Mutating a nanobody against a Pseudomonas TonB family protein

The target was a TonB family C-terminal domain-containing protein from Pseudomonas.

Target sequence: MFDRYVSPAYPSALRGGRLFASVRVNYDIHHDGSVSGIRVTEQTDQKSANAVLSAVKRWRFKPWEVTEGMPATIGESVHFVFDQERRERRLRMVISWVRRGEV

Starting nanobody sequence: EVQLVESGGGLVQPGGSLRLSCAASGFTISSLTMAWFRQAPGKEREFVAESPTPDILAYGASVVGRFTMSRDDSKNTVYLQMNSLRAEDTAVYYCAANRGGGYGGGFDYWGQGTLVTVSS

Predicted structure:
């Protein structure tokens, strides 16, 4: 659960005519809620990757107690797809989180 | 005092539609990040949609193309139009607000939720 969430700045290239952008980032969530080990694993372009990185490094999660079955660190992957909502003529993000498990 | 109150939940058949509403009081939504989350029984709360700014919409991959979030700032209300509903959409749906406007703390305000059941 997020304690602090920051949305990426929408990539300027899409406002200038690029059809879509996509960025996948891996990161580790520590039991104190902090995020580290942030790296881009897939990207369509560097400007979009920079926007996503800037947001993810500001993310914080609600802390948890380390116990049997509650590890000290959990890996997660996030995938952002940026495009234009065709029907509404709005800027759109599609966001997927996938837990990678204990790290 | 700040409140978010969801409404519009209910029983619907697969393939059907529902429109959820979330009325805010005690604050103005116009400059805030507003969001929808859901929680199915025995599962973690799942991101559904957010509006970080009036011109940007974000969706979870499981709902994109089927759900549409919108705002009516004159009524201080956000909406979630849910189309092509599936059994896996069954959950309690929560409205949330982030006072940081996309920056700062997490979602600070949460509604009590409205139940959506998709079943034949």
């Amino acid at each position: 659960m997020f304690d602090r969430y920051v949305s990426p700045a929408y990539p300027s290239a899409l406002r200038g005519g690029r059809l879509f952008a996509s960025v996948r980032v891996n990161y580790d969530i520590h039991h104190d809620g902090s995020v580290s080990g942030i790296r881009v694993t897939e990207q369509t372009d560097q400007k979009s990757a920079n926007a996503v990185l800037s947001a993810v490094k500001r993310w914080r999660f609600k802390p948890w107690e380390v116990t049997e079955g509650m590890p000290a660190t959990i890996g997660e992957s996030v995938h952002f797809v940026f495009d234009q909502e065709r029907r509404e003529r709005r800027l759109r993000m599609v966001i997927s989180w996938v837990r990678r498990g204990e790290v | 005092e700040v409140q978010l109150v969801e409404s519009g939940g209910g029983l619907v058949q697969p393939g059907g539609s529902l429109r959820l509403s979330c009325a805010a009081s005690g604050f103005t939504i116009s400059s805030l990040t507003m969001a929808w989350f859901r929680q199915a029984p025995g599962k973690e709360r799942e991101f559904v949609a957010e509006s970080p700014t009036p011109d940007i919409l974000a969706y979870g991959a499981s709902v994109v193309g089927r759900f549409t979030m919108s705002r009516d700032d004159s009524k201080n209300t956000v909406y979630l139009q849910m189309n092509s509903l599936r059994a896996e959409d069954t959950a309690v749906y929560y409205c949330a607000a982030n006072r940081g406007g996309g920056y700062g703390g997490g979602f600070d305000y949460w509604g009590q939720g409205t139940l959506v059941t998709v079943s034949s």

All structures and effects on binding described here were computed, by predicting each complex and assessing its interface, and none was measured.

Round 1. The mutation A58K, in the nanobody's CDR2, was predicted to be damaging. In the starting design, Ala58 rested against Met93, on a strand of the target. With lysine there, the complex could not be modelled with confidence, which suggested that a long, charged side chain suited this nonpolar contact poorly. The starting design remained the template, the best design so far and the basis for the next mutation.

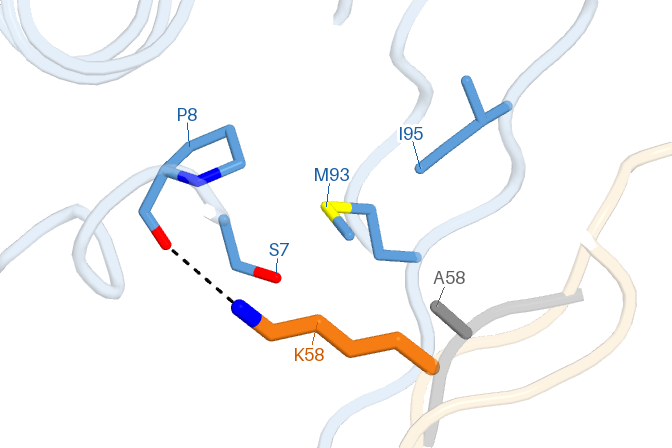
The A58K site is shown with the old side chain in gray, the new one in orange, and target residues Ser7, Pro8, Met93 and Ile95 in blue. Each close-up shows one of several predicted models, with close polar atoms joined by dashes; a bond that most other predictions lack is treated as absent in the text.

Round 2. With A58Y at the same position, the modelled interface deteriorated. Tyrosine offered the target's Met93 an uncharged ring in place of alanine's methyl group, yet no reliable binding arrangement emerged. Since lysine and tyrosine differ so much in chemistry, their size was the likelier problem.

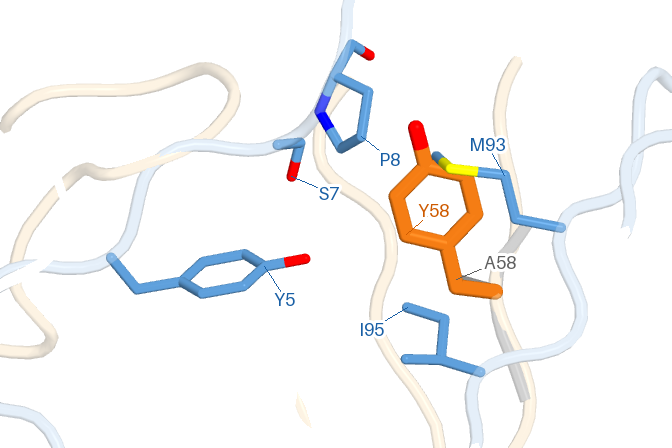
The A58Y variant is laid onto the earlier design's pose, beside target residues Tyr5, Ser7, Pro8, Met93 and Ile95.

Round 3. P52F, also in CDR2, was predicted to be damaging. Pro52 had only grazed the target's Ser7 and Met93, and the phenylalanine variant could not be placed convincingly. The larger ring may not have fitted, or the loop may have depended on proline's rigidity.

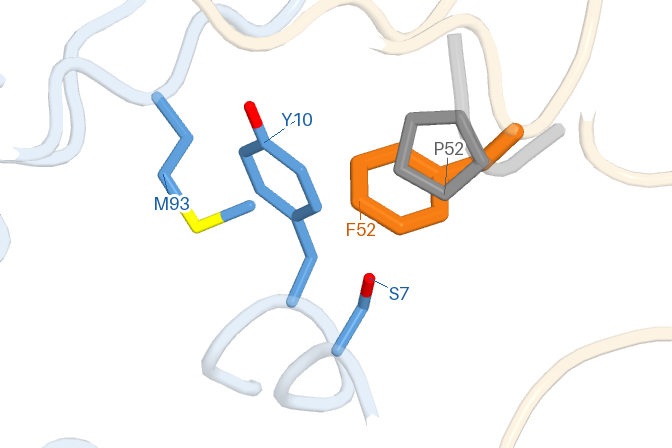
P52F is shown with target residues Ser7, Tyr10 and Met93.

Round 4. The CDR2 mutation D55S made the modelled interface deteriorate. Asp55 had formed a salt bridge with the target's Arg15 and a backbone hydrogen bond with its Leu91. Serine could in principle keep the backbone bond, but it had no charge to offer the arginine. That was a possible cause, although the variant's position was too uncertain to confirm it.

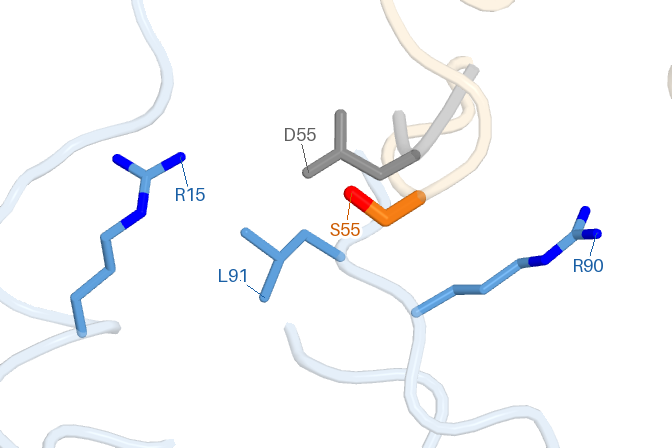
D55S appears beside Arg15, Arg90 and Leu91 of the target.

Round 5. In CDR3, N98G was predicted to be damaging. Asn98 had made only glancing contact with the target's Tyr5, which hardly explained why the variant lacked a dependable model. Glycine might have made the loop too flexible.

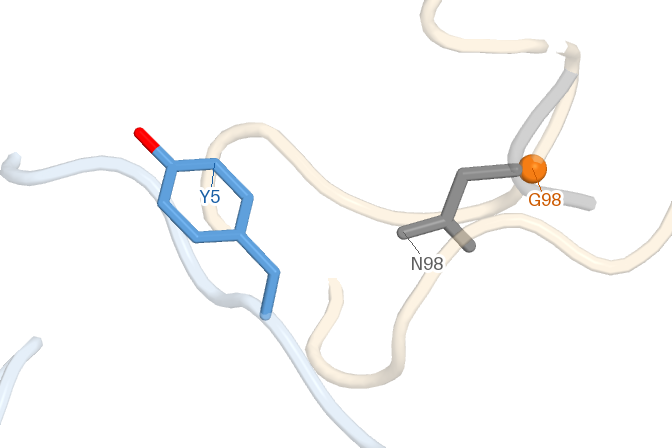
The N98G variant is overlaid on the earlier design's pose, next to target Tyr5.

Round 6. The modelled interface deteriorated when Y59W was introduced into CDR2. Tyr59 had laid its side chain against the target's Arg92, while its backbone hydrogen-bonded to that of Met93 and Ile95, as neighbouring strands do in a β-sheet. Tryptophan gave no trustworthy complex despite being aromatic, perhaps because of its wider ring or its lack of a hydroxyl.

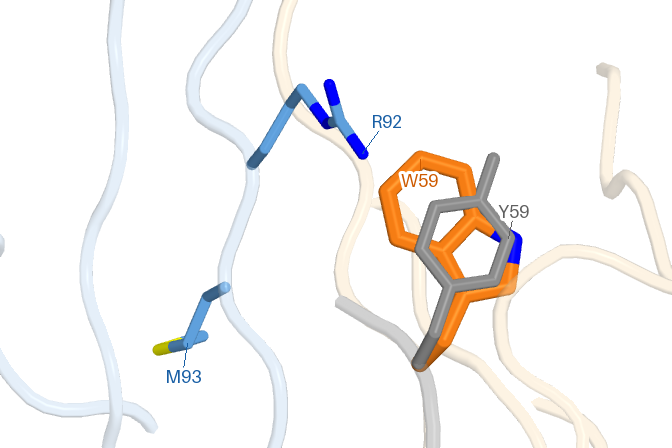
Y59W is drawn with target residues Arg92 and Met93.

Round 7. Together, the CDR2 mutations D55N and Y59G were predicted to be damaging. Asparagine removed the charge that had paired with target Arg15, and glycine removed the ring that had lain against target Arg92. The nanobody's placement became uncertain, and either change could have been responsible.

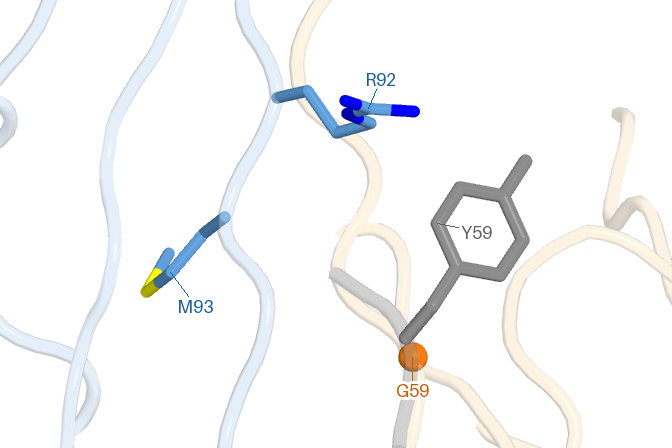
The Y59G site is shown alongside target Arg92 and Met93.

Round 8. Y59H caused the modelled interface to deteriorate. Histidine offered the target's Arg92 a smaller, more polar ring than tyrosine, and no well-defined complex resulted. Taken with the tryptophan result, this suggested that simply having a ring at nanobody position 59 was not enough.

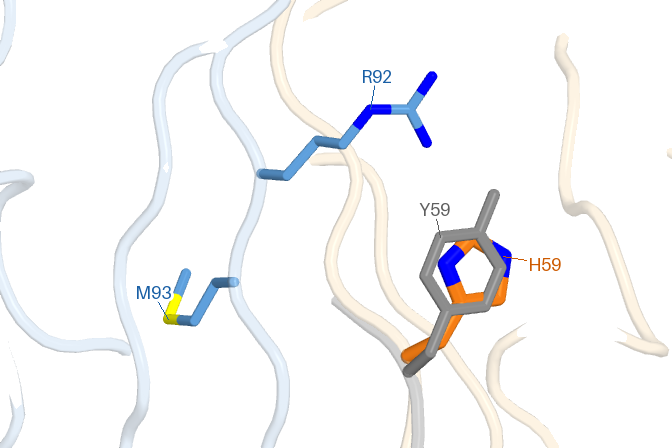
Y59H is pictured with Arg92 and Met93 of the target.

Round 9. The neighbouring CDR2 mutations I56Y and L57A were predicted to be damaging as a pair. Ile56 had nestled against the target's Tyr10 and Leu91, while Leu57 had leaned on its Arg90 and formed backbone hydrogen bonds with Leu91 and Met93. The variant could not be positioned reliably. A hydroxyl in a largely nonpolar spot and lost packing at position 57 were both plausible causes.

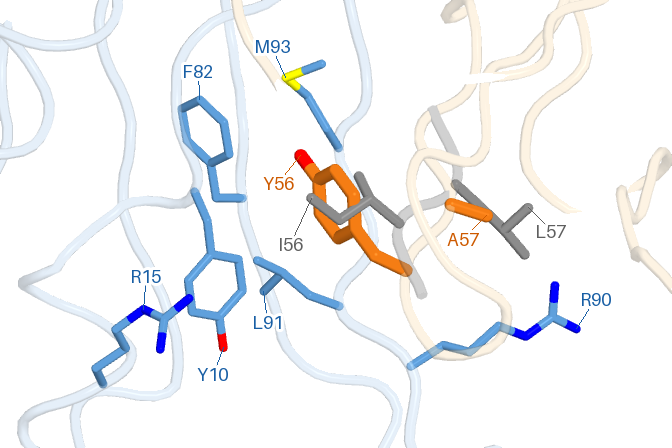
I56Y and L57A are shown among target residues Tyr10, Arg15, Phe82, Arg90, Leu91 and Met93.

Round 10. With I56F in CDR2 and Y103P in CDR3, the modelled interface improved. Phe56 kept isoleucine's contacts with target Tyr10 and Leu91 and also reached Met93. Tyr103 had only brushed the target's Val6 and Arg58, and Pro103 kept just the faint contact with Arg58. A larger nonpolar side chain at position 56 may have filled the hydrophobic patch better, but proline could also have helped by stiffening CDR3. Both mutations were carried into the new template.

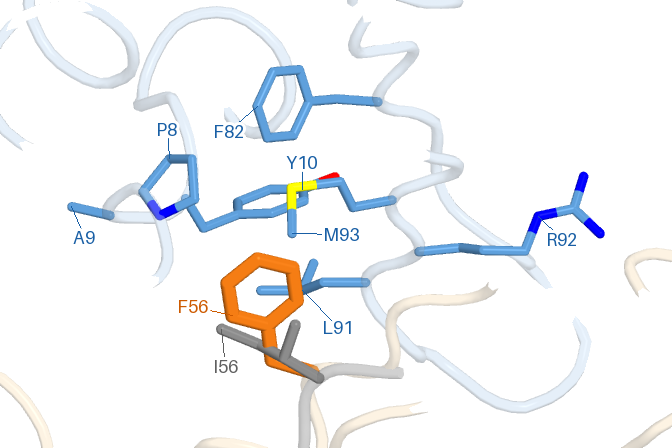
I56F is shown with nearby target residues, including Tyr10, Phe82, Leu91 and Met93.

Round 11. Combining E50L in CDR2 with F107L in CDR3 was predicted to be severely damaging. In the template, Glu50 and Phe107 both lay against Tyr5, in a loop near the target's N-terminus, and Glu50 also hydrogen-bonded to it. Leucine could supply neither a polar group nor an aromatic face, and the complex was no longer modelled with confidence. A poorer fit around Tyr5 was a likely reason, though the effects of the mutations could not be separated.

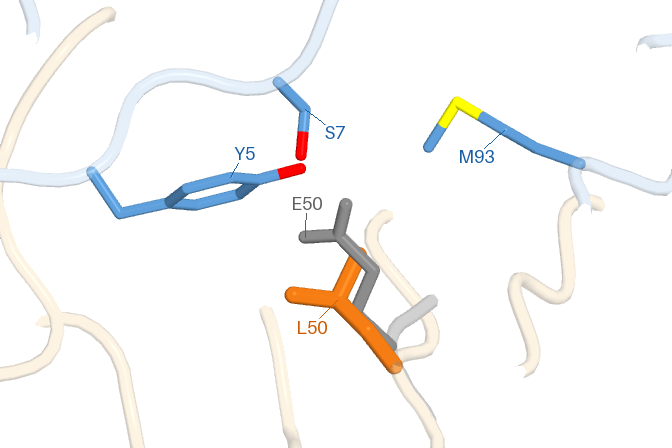
E50L appears with target residues Tyr5, Ser7 and Met93.

Round 12. After A58F and Y59M in CDR2, the modelled interface deteriorated sharply. A bulky ring replaced the methyl group beside target Met93, and a flexible chain replaced the ring beside target Arg92. No credible arrangement was found. The result agreed with the earlier rounds at both positions, without showing which mutation mattered more.

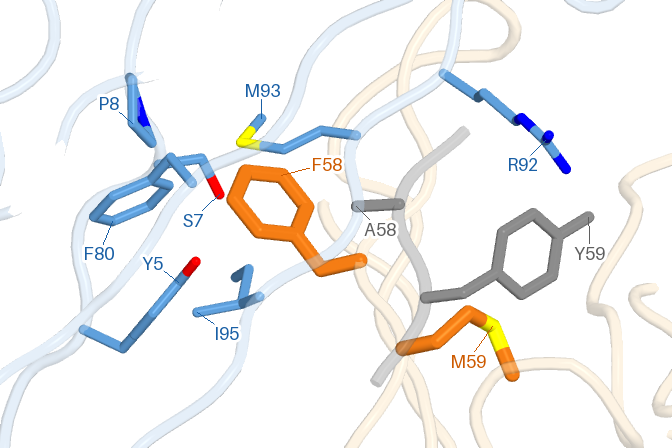
A58F and Y59M are drawn among target residues including Tyr5, Phe80, Arg92, Met93 and Ile95.

Round 13. F56I in CDR2, paired with N98E in CDR3, was predicted to be damaging. The restored isoleucine still touched target Tyr10 and Leu91 but fell short of Met93. In this template Asn98 hydrogen-bonded to the backbone of target Tyr5, whereas Glu98 found no consistent partner, possibly because a carboxylate cannot donate a hydrogen bond as an amide can. The nanobody's Glu50 also lost its hydrogen bond and packing with Tyr5, so the losses spread beyond the mutated residues.

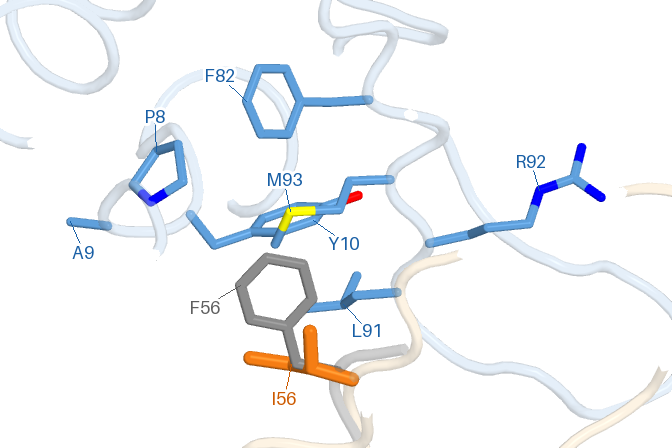
F56I is shown against target residues including Tyr10, Phe82, Leu91 and Met93.

Round 14. Y59H was tried again, now on the template carrying Phe56 and Pro103, and the modelled interface deteriorated. His59 retained the backbone hydrogen bonds to target Met93 and Ile95 but no longer lay against Arg92. Farther away, the nanobody's Asn98 lost its bond to target Tyr5. The tyrosine side chain therefore seemed to contribute something that backbone pairing alone could not.

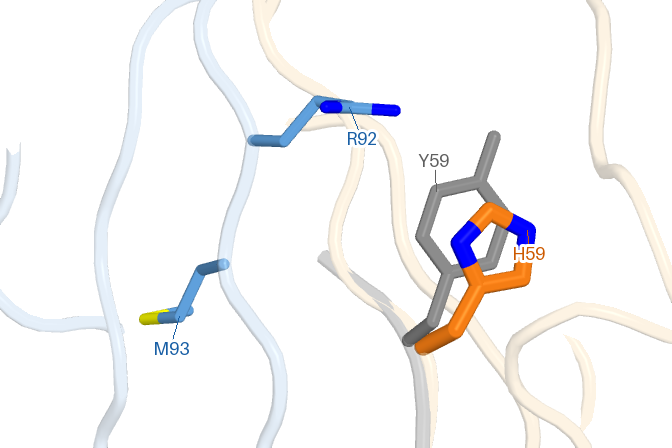
Target residues Arg92 and Met93 are drawn beside Y59H.

Round 15. With A58G in CDR2, the modelled interface improved greatly. Gly58 only skimmed the target's Met93, against which alanine had packed, but the nanobody's Glu50 now made close contact with that methionine. Removing the methyl group probably let the surfaces settle together more snugly, an interpretation consistent with the poor results for lysine, tyrosine and phenylalanine here. Gly58 joined the template.

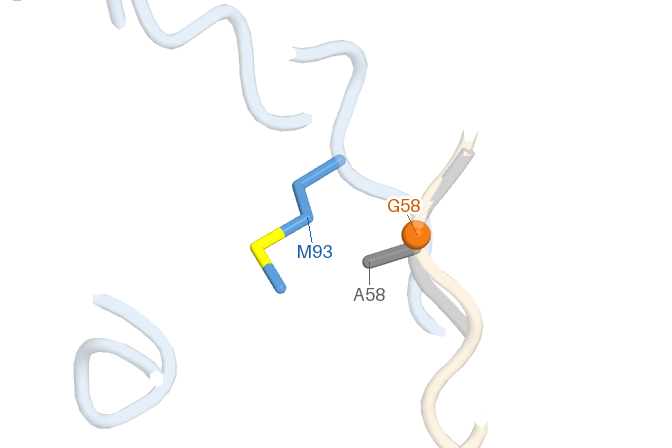
A58G is shown next to target Met93.

Round 16. L57Y, in CDR2, was predicted to be advantageous. In the template, Leu57 by now contributed only backbone hydrogen bonds to target Leu91 and Met93. Tyr57 kept these and added packing against target Arg90, plausibly because an aromatic ring suits arginine's flat, charged end. Arg90 also gained hydrogen bonds to the nanobody's Tyr59 and to the backbone of its framework residue Met69, while losing its bond to the backbone of nanobody Pro54. This variant became the template.

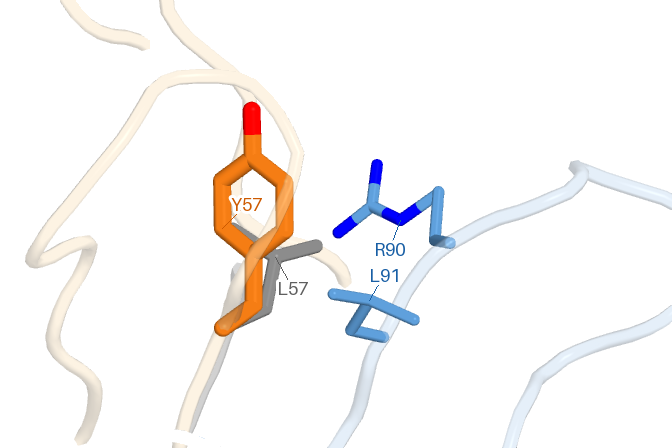
L57Y appears with Arg90 and Leu91 of the target.

Round 17. Y57G in CDR2 and N98L in CDR3 together made the modelled interface deteriorate markedly. Gly57 preserved the backbone bonds but had no side chain to set against target Arg90. Leu98, lacking a polar side chain, gave up the hydrogen bond to target Tyr5 and scarcely reached it. Elsewhere in the nanobody, Pro52 lost its packing with target Ser7, Phe56 its packing with target Phe82, and Tyr59 its hydrogen bond to Arg90. Neither mutation could be blamed alone, and the template was kept.

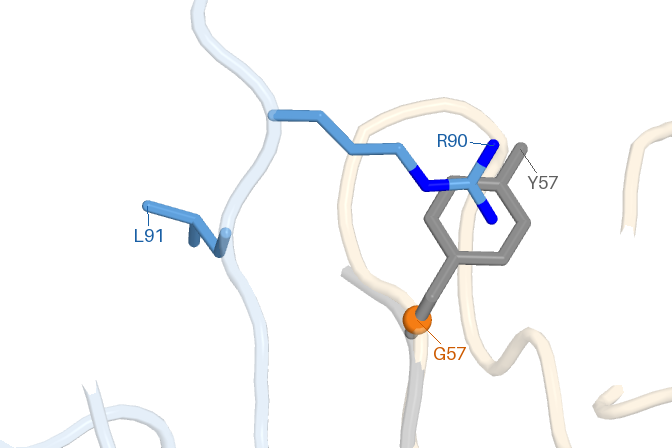
The Y57G site is drawn with target Arg90 and Leu91.

The best design overall came from round 16. It carried I56F, L57Y, A58G and Y103P, and its interface was modelled with confidence and greatly improved over that of the starting design.

Final nanobody sequence: EVQLVESGGGLVQPGGSLRLSCAASGFTISSLTMAWFRQAPGKEREFVAESPTPDFYGYGASVVGRFTMSRDDSKNTVYLQMNSLRAEDTAVYYCAANRGGGPGGGFDYWGQGTLVTVSS

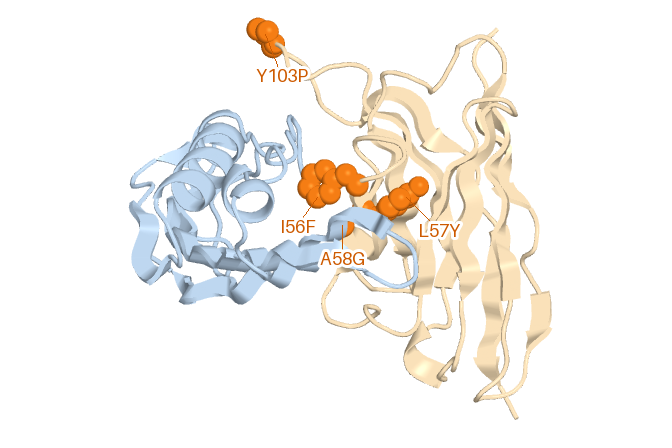
The whole final complex is shown with the target in pale blue, the nanobody in pale orange, and the side chains that differ from the start as orange spheres.

The predictions favored a binder that paired its backbone with the target strand at Leu91, Met93 and Ile95, using nanobody positions 55, 57, 59 and 61. Along this stretch, the preferred combination had a nonpolar ring at 56 against the target's Tyr10, Phe82, Leu91 and Met93, tyrosines at 57 and 59 against its Arg90 and Arg92, and glycine at 58, apparently to leave room for Met93. The framework supplied further hydrophobic contacts, with Phe47 on target Ile95 and Trp97, and Val64 on target Val94, although neither position was varied.

The models also favored engaging the target's N-terminal loop. The nanobody's polar Glu50 and Asn98 hydrogen-bonded to target Tyr5 while aromatic Phe107 lay against it, and Glu50 and Pro52 met target Ser7. Framework residues Arg45 and Trp110, also untested, rested on target Met1. The nanobody's Pro103 was never assessed alone, so its value remained uncertain.

The predictions argued against large side chains at nanobody position 58, phenylalanine at 52, and every tested replacement of Tyr59, Asn98 or Asp55, even though the Asp55 salt bridge was not among the final contacts. Stripping back the side chain at 57 and putting leucines at 50 and 107 were also disfavored, on the weaker evidence of paired mutations.